Mutating a minibinder against a nuclear transport factor 2 family protein

Our target is a nuclear transport factor 2 family protein from Actinomycetota: MSHKELIDRHRAAILAGDYDALMATYAEDAAIVSAMANAVGHEAIRGWYEYTPEGTFNGFQEVQSAEHDNVYALIWKTDSMPFSTDTFVVENGKIVRQTVAISTFS

We start from this binder: ELLALLKTADPNDTLEEKLEKLKKAAKVMKREYREAVAATDDEDEKKEIQVFFFLLVQMVVNIFMNN

Here is the predicted structure of the unmutated complex.
């Protein structure tokens, strides 16, 4: 399975609210890292997405993606976030590390 | 209120206890989000509120789960 295929599954799971399918894309020891908070392990990562306010991903569009070796970068936007990025590190067909940076209007 | 729930965070809680506290905090955040959005007619302000609560969820999960 290609890295693009894995990241597409990750996105589709989030948009469908299918958190079991979402967690299947992460390694057991995966971590999400951001400037304000980390989510380490499956239960914390699930909480990050499961408790997201309704409508947060309305208007989701992939703006651009790029890949080098096992690193996949995604630029995306939503109705509320005009420019946001994720970077994924993939090993053995699973996300092991992810960074998230979001933007706001203003 | 959310602050009172956050003060109950305890690194010695079991996973089940941590998840239960997180679930309670999530209910409070969902209610507060809906009230804040309902209190304004400004579409730009609604977007700002949505992003604030998205970030708040991330921090609250970290408080209960990654202590």
């Amino acid at each position: 399975m290609s890295h693009k295929e894995l990241i597409d599954r990750h996105r589709a799971a989030i948009l469908a609210g299918d958190y079991d399918a979402l967690m299947a894309t992460y390694a057991e020891d995966a971590a999400i890292v951001s400037a304000m908070a980390n989510a380490v392990g499956h239960e914390a990562i699930r909480g990050w997405y499961e408790y997201t306010p309704e409508g947060t991903f309305n208007g989701f569009q992939e703006v651009q993606s790029a890949e080098h070796d096992n690193v996949y970068a995604l630029i995306w936007k939503t109705d509320s976030m005009p420019f946001s990025t994720d970077t994924f590190v993939v090993e053995n067909g699973k996300i092991v590390r992810q960074t998230v940076a979001i933007s706001t209007f203003s | 209120e959310l602050l009172a729930l956050l003060k109950t965070a305890d690194p010695n809680d079991t996973l089940e206890e941590k998840l239960e506290k997180l679930k309670k905090a999530a209910k409070v955040m969902k209610r507060e989000y809906r009230e804040a959005v309902a209190a304004t007619d400004d579409e730009d302000e609604k977007k700002e509120i949505q992003v604030f609560f998205f970030l708040l969820v991330q921090m609250v999960v970290n408080i209960f789960m990654n202590n």

Every structure and outcome here is computed, and none has been confirmed by experiment.

Step 1. Following L15Q, the binder is predicted to bind as strongly as before. Leu15, in the binder's second helix, rests against the target's Glu43, which glutamine only grazes. That contact seems to matter little, and the starting sequence remains our working design, the best so far.

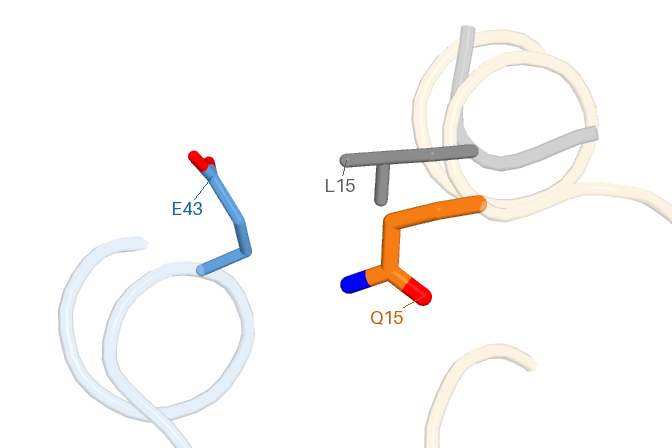
L15Q beside target Glu43, with the old side chain gray, the new one orange and the target's residues blue. The close-ups each come from a single predicted structure, whose polar contacts are dashed; the text follows the consensus of the predictions, so the two can differ.

Step 2. In the Q50I variant, predicted recognition of the target is better. Gln50, in the binder's third helix, hydrogen-bonds to target Ser80 and the backbone of Glu54 and Gly55. Isoleucine gives up those bonds but packs against Thr56 and Ser80, while binder Tyr33 picks up a bond to the Glu54 backbone. Burying a polar group means stripping away its water, so nonpolar packing may be the better bargain here. We keep Q50I.

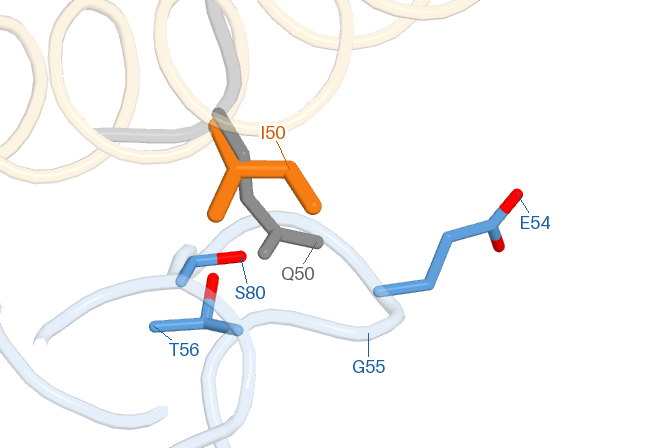
Q50I with target Glu54, Gly55, Thr56 and Ser80.

Step 3. The binder bearing M59V performs like the working design in the prediction. Either side chain meets target Met36 from the third helix. Elsewhere, binder Asn62 gains a hydrogen bond to the backbone of target Asn38, and binder Ile50 loses target Ser80. With no net benefit, Met59 stays.

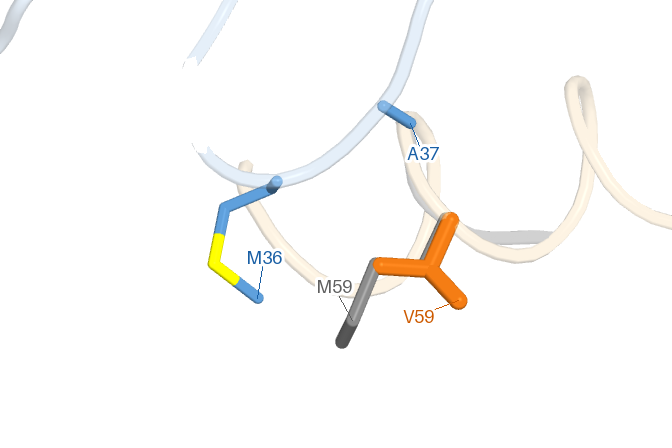
M59V with target Met36 and Ala37.

Step 4. Relative to the working design, I50K is expected to bind worse. Lysine leaves target Thr56 and Ser80 for Gly55, and a new contact between binder Phe53 and target Pro53 does not make up the difference. A long, charged chain seems a poor substitute for compact packing, so we retain isoleucine.

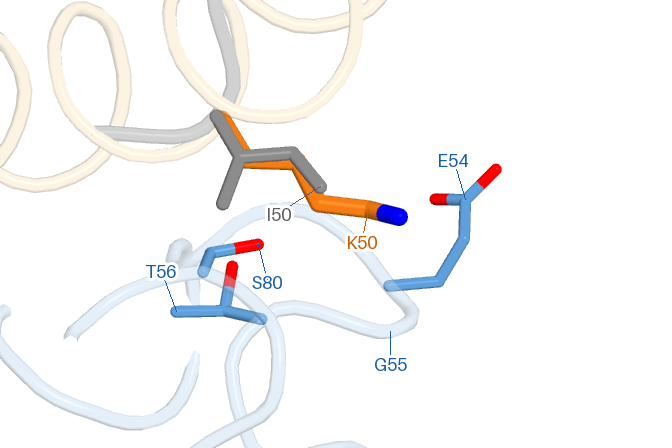
I50K with target Glu54, Gly55, Thr56 and Ser80.

Step 5. The L19F variant's modelled grip on the target is far looser than before. Leu19, in the second helix, lies against target Glu43. Phenylalanine loses that contact and only brushes target Tyr51, while binder Ile50 parts from target Ser80. The bulky ring may shift how the helices sit, and we discard it.

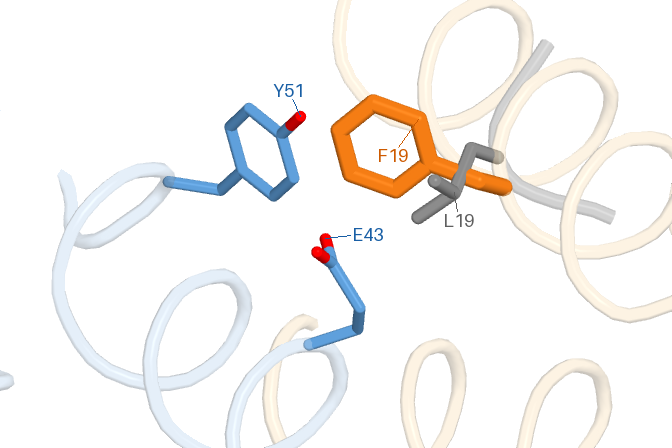
L19F with target Glu43 and Tyr51.

Step 6. If the binder undergoes L19G+K23M+V61F, its complex is predicted to form far less readily. Beforehand, binder Leu19 meets target Glu43, Lys23 skims target Tyr51, and Val61 nestles against target Ala44, Gly47 and Trp48. Afterward, the binder cannot be placed reliably. Glycine could weaken the second helix, or phenylalanine could crowd the target's helix, but we cannot single out a culprit. All three mutations are dropped.

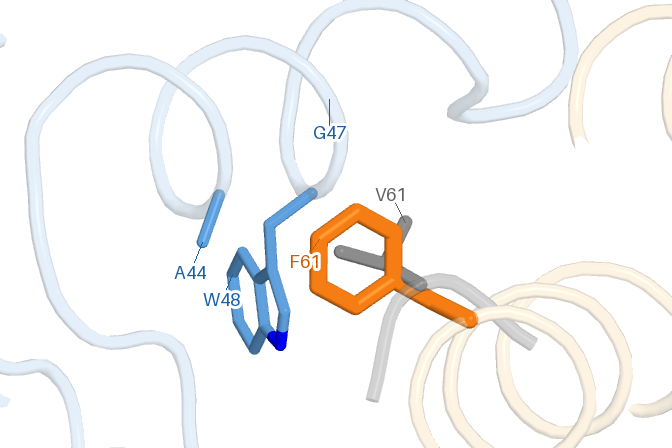
V61F with target Ala44, Gly47 and Trp48.

Step 7. Following K23I, the binder is computed to bind more weakly. Lysine and isoleucine alike make only glancing contact with target Tyr51 from the second helix, so the contacts do not explain the decline. Lys23 stays.

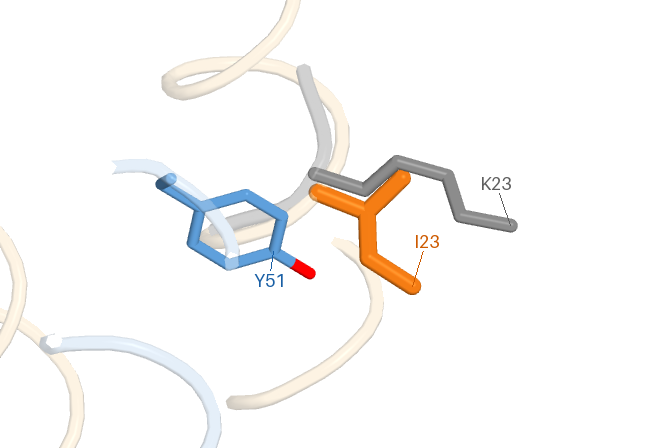
K23I with target Tyr51.

Step 8. In the F54M variant, predicted recognition of the target is far better. Phe54, in the third helix, contacts target Thr52, Thr56, Phe57, Met81 and Ile102. Methionine keeps only Thr56, Met81 and Ile102, and the binder's Ile50 and Leu55 ease away from target Ser80 and Ile102, respectively. So the gain comes with less contact. Perhaps a flexible, nonpolar chain settles into this largely hydrophobic patch more comfortably than a rigid ring. F54M joins the working design.

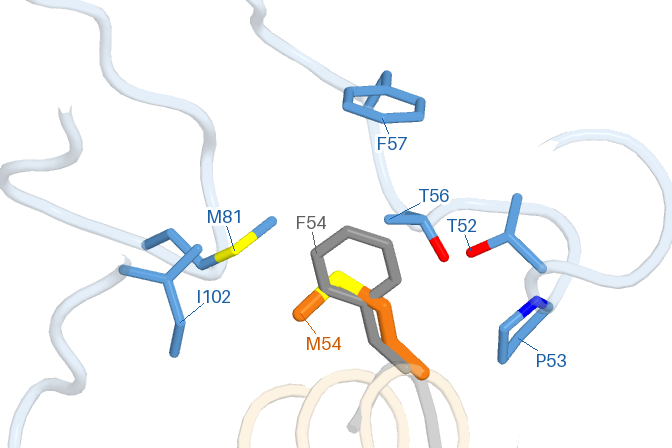
F54M with target Thr52, Pro53, Thr56, Phe57, Met81 and Ile102.

Step 9. The binder bearing M54T is predicted to underperform the working design. Threonine hydrogen-bonds to target Thr56 and still meets Ile102, but loses Met81. Binder residues 50, 55 and 66 gain packing, while Val61 loses target Trp48. Threonine is plausibly too short and polar for this patch, so methionine remains.

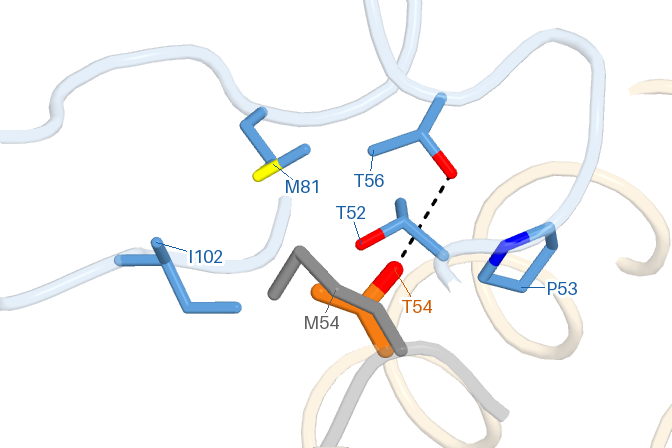
M54T with target Thr52, Pro53, Thr56, Met81 and Ile102.

Step 10. Relative to the working design, L55E is expected to bind about the same. Leu55, in the third helix, hardly reaches target Ile102, and glutamate hardly reaches target Met36; binder Val51 also loses target Ser80. Such a marginal position apparently tolerates a charge. We do not adopt the mutation at this step.

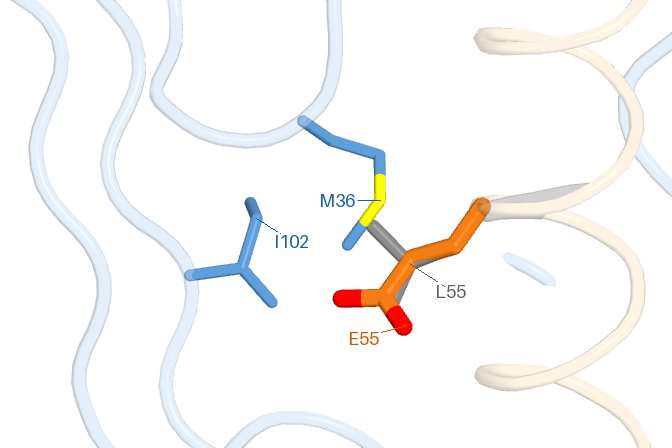
L55E with target Met36 and Ile102.

Step 11. The K7E variant's modelled grip is no tighter or looser than before. Neither side chain makes lasting contact with the target from the first helix, which may be why reversing the charge matters little, even though binder Val51 loses target Thr104. The working design is unchanged.

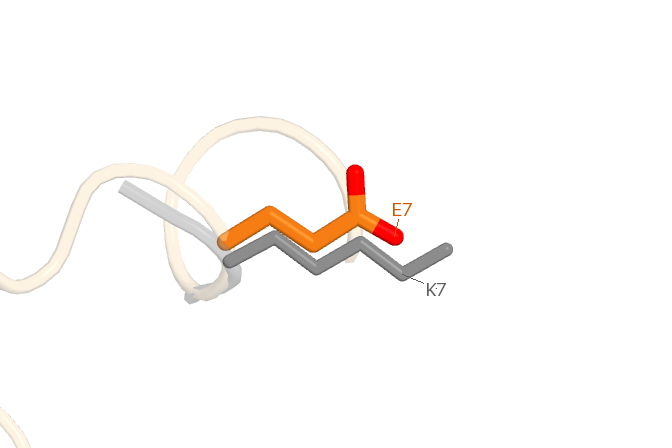
K7E, with no target residue near enough to be drawn.

Step 12. If the binder undergoes L55E+V60A+N62H, its complex is predicted to form more readily. All three sit in the third helix. Glu55 packs against target Ile102, which leucine only grazes, and position 60 has no stable contact either way. His62 keeps asparagine's contact with target Ala37 and adds packing and a backbone hydrogen bond at Asn38. Nearby, binder Asn66 gains packing and a backbone bond at target Val40, and binder Val61 trades target Trp48 for Ala39. A closer fit along this target strand is a plausible explanation. L55E alone is neutral, but neither of its companions is tested alone, so the credit belongs to the set, which we carry forward.

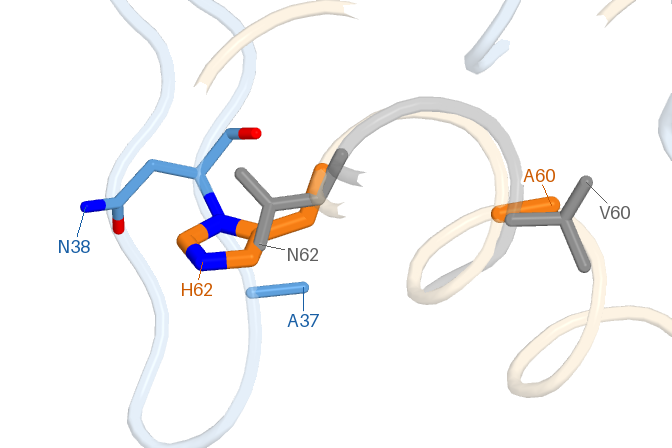
N62H and V60A with target Ala37 and Asn38.

Step 13. Following M59V, now in this new background, the binder is predicted to bind as strongly as before. Methionine lies against target Met36, whereas the shorter valine just skims Met36 and Ala37, and binder Val61 loses target Ala39. Methionine's reach appears dispensable, but with nothing gained we leave it in place.

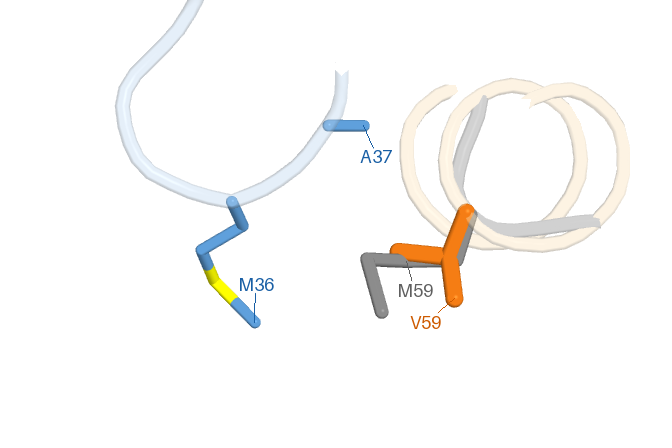
M59V with target Met36 and Ala37.

Step 14. In the I50F variant, predicted recognition of the target is far poorer. Ile50 by now rests on target Thr56 alone, and the ring adds Pro53, Ser80 and Met81. Binder Met54 and Asn66 gain contacts too. However, binder Tyr33 loses both its packing and its backbone hydrogen bond with target Glu54, and binder Lys47 loses target Asp79. The ring may make room for itself at its neighbors' expense. We keep isoleucine.

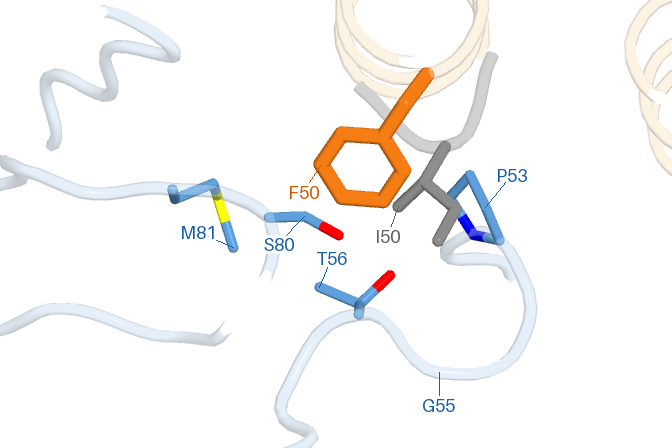
I50F with target Pro53, Gly55, Thr56, Ser80 and Met81.

Step 15. The binder bearing I50R underperforms the working design in the prediction. Like lysine, arginine exchanges target Thr56 for Gly55, again suggesting that a long, positive side chain suits this spot poorly. We set it aside.

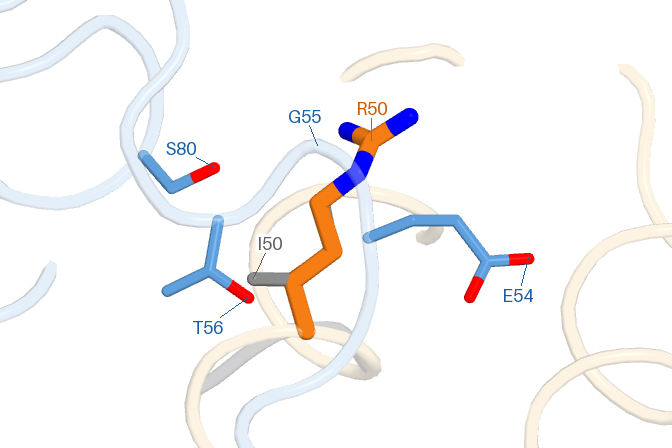
I50R with target Glu54, Gly55, Thr56 and Ser80.

Step 16. Relative to the working design, L3Q is expected to bind about the same. This is another first-helix position where neither the old nor the new residue consistently touches the target, and Leu3 stays.

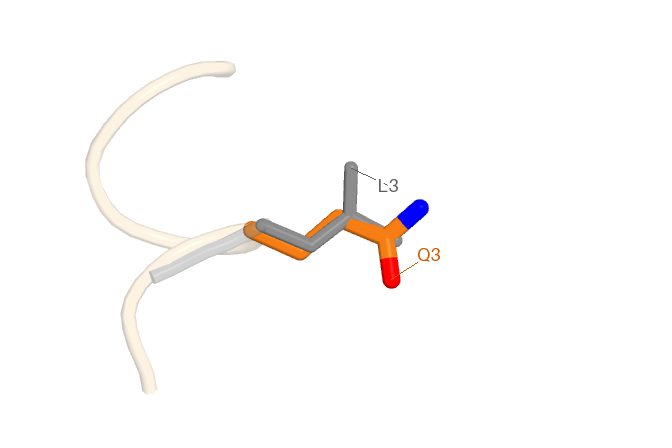
L3Q, with no target residue near enough to be drawn.

The best design overall carries Q50I+F54M+L55E+V60A+N62H. It is predicted to bind far better than the start, and its interface is modelled with confidence.

Here is its sequence: ELLALLKTADPNDTLEEKLEKLKKAAKVMKREYREAVAATDDEDEKKEIIVFFMELVQMAVHIFMNN

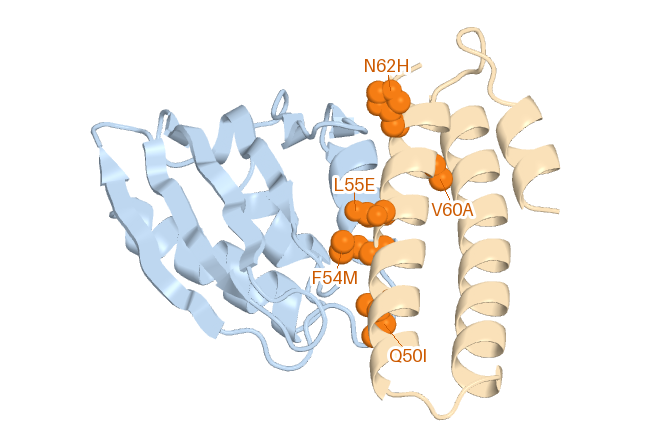
The whole final complex, with the target pale blue, the binder pale orange and the side chains that differ from the start as orange spheres.

So what does this target want? The predictions favor a binder that engages it through the second and third helices, with medium-sized nonpolar side chains at two decisive positions. Isoleucine at 50 rests on target Thr56, and methionine at 54 meets target Thr56, Met81 and Ile102. Farther along, binder Val61 fits against the target's small Ala39, Ala44 and Gly47, while binder His62 and Asn66 hydrogen-bond to the backbone of the target strand running from Asn38 to Val40. The evidence for histidine comes only in company with Glu55 and Ala60.

On the second helix, the predictions favor keeping Leu19 against target Glu43 and, for unclear reasons, keeping Lys23. Binder Leu22 and Ala26 cover target Tyr51, while binder Tyr33 and Arg34 hold target Glu54 by a backbone hydrogen bond and a salt bridge, though no mutation tests these four. Binder positions 3, 7, 15, 55 and 59 tolerate the substitutions tried.

The predictions argue against phenylalanine at binder positions 19, 50 and 54, long positive side chains at 50, and a short polar residue such as threonine at 54. Above all, they favor side chains that appear to fit their site, even when a bigger one touches more of the target or a polar one offers more hydrogen bonds.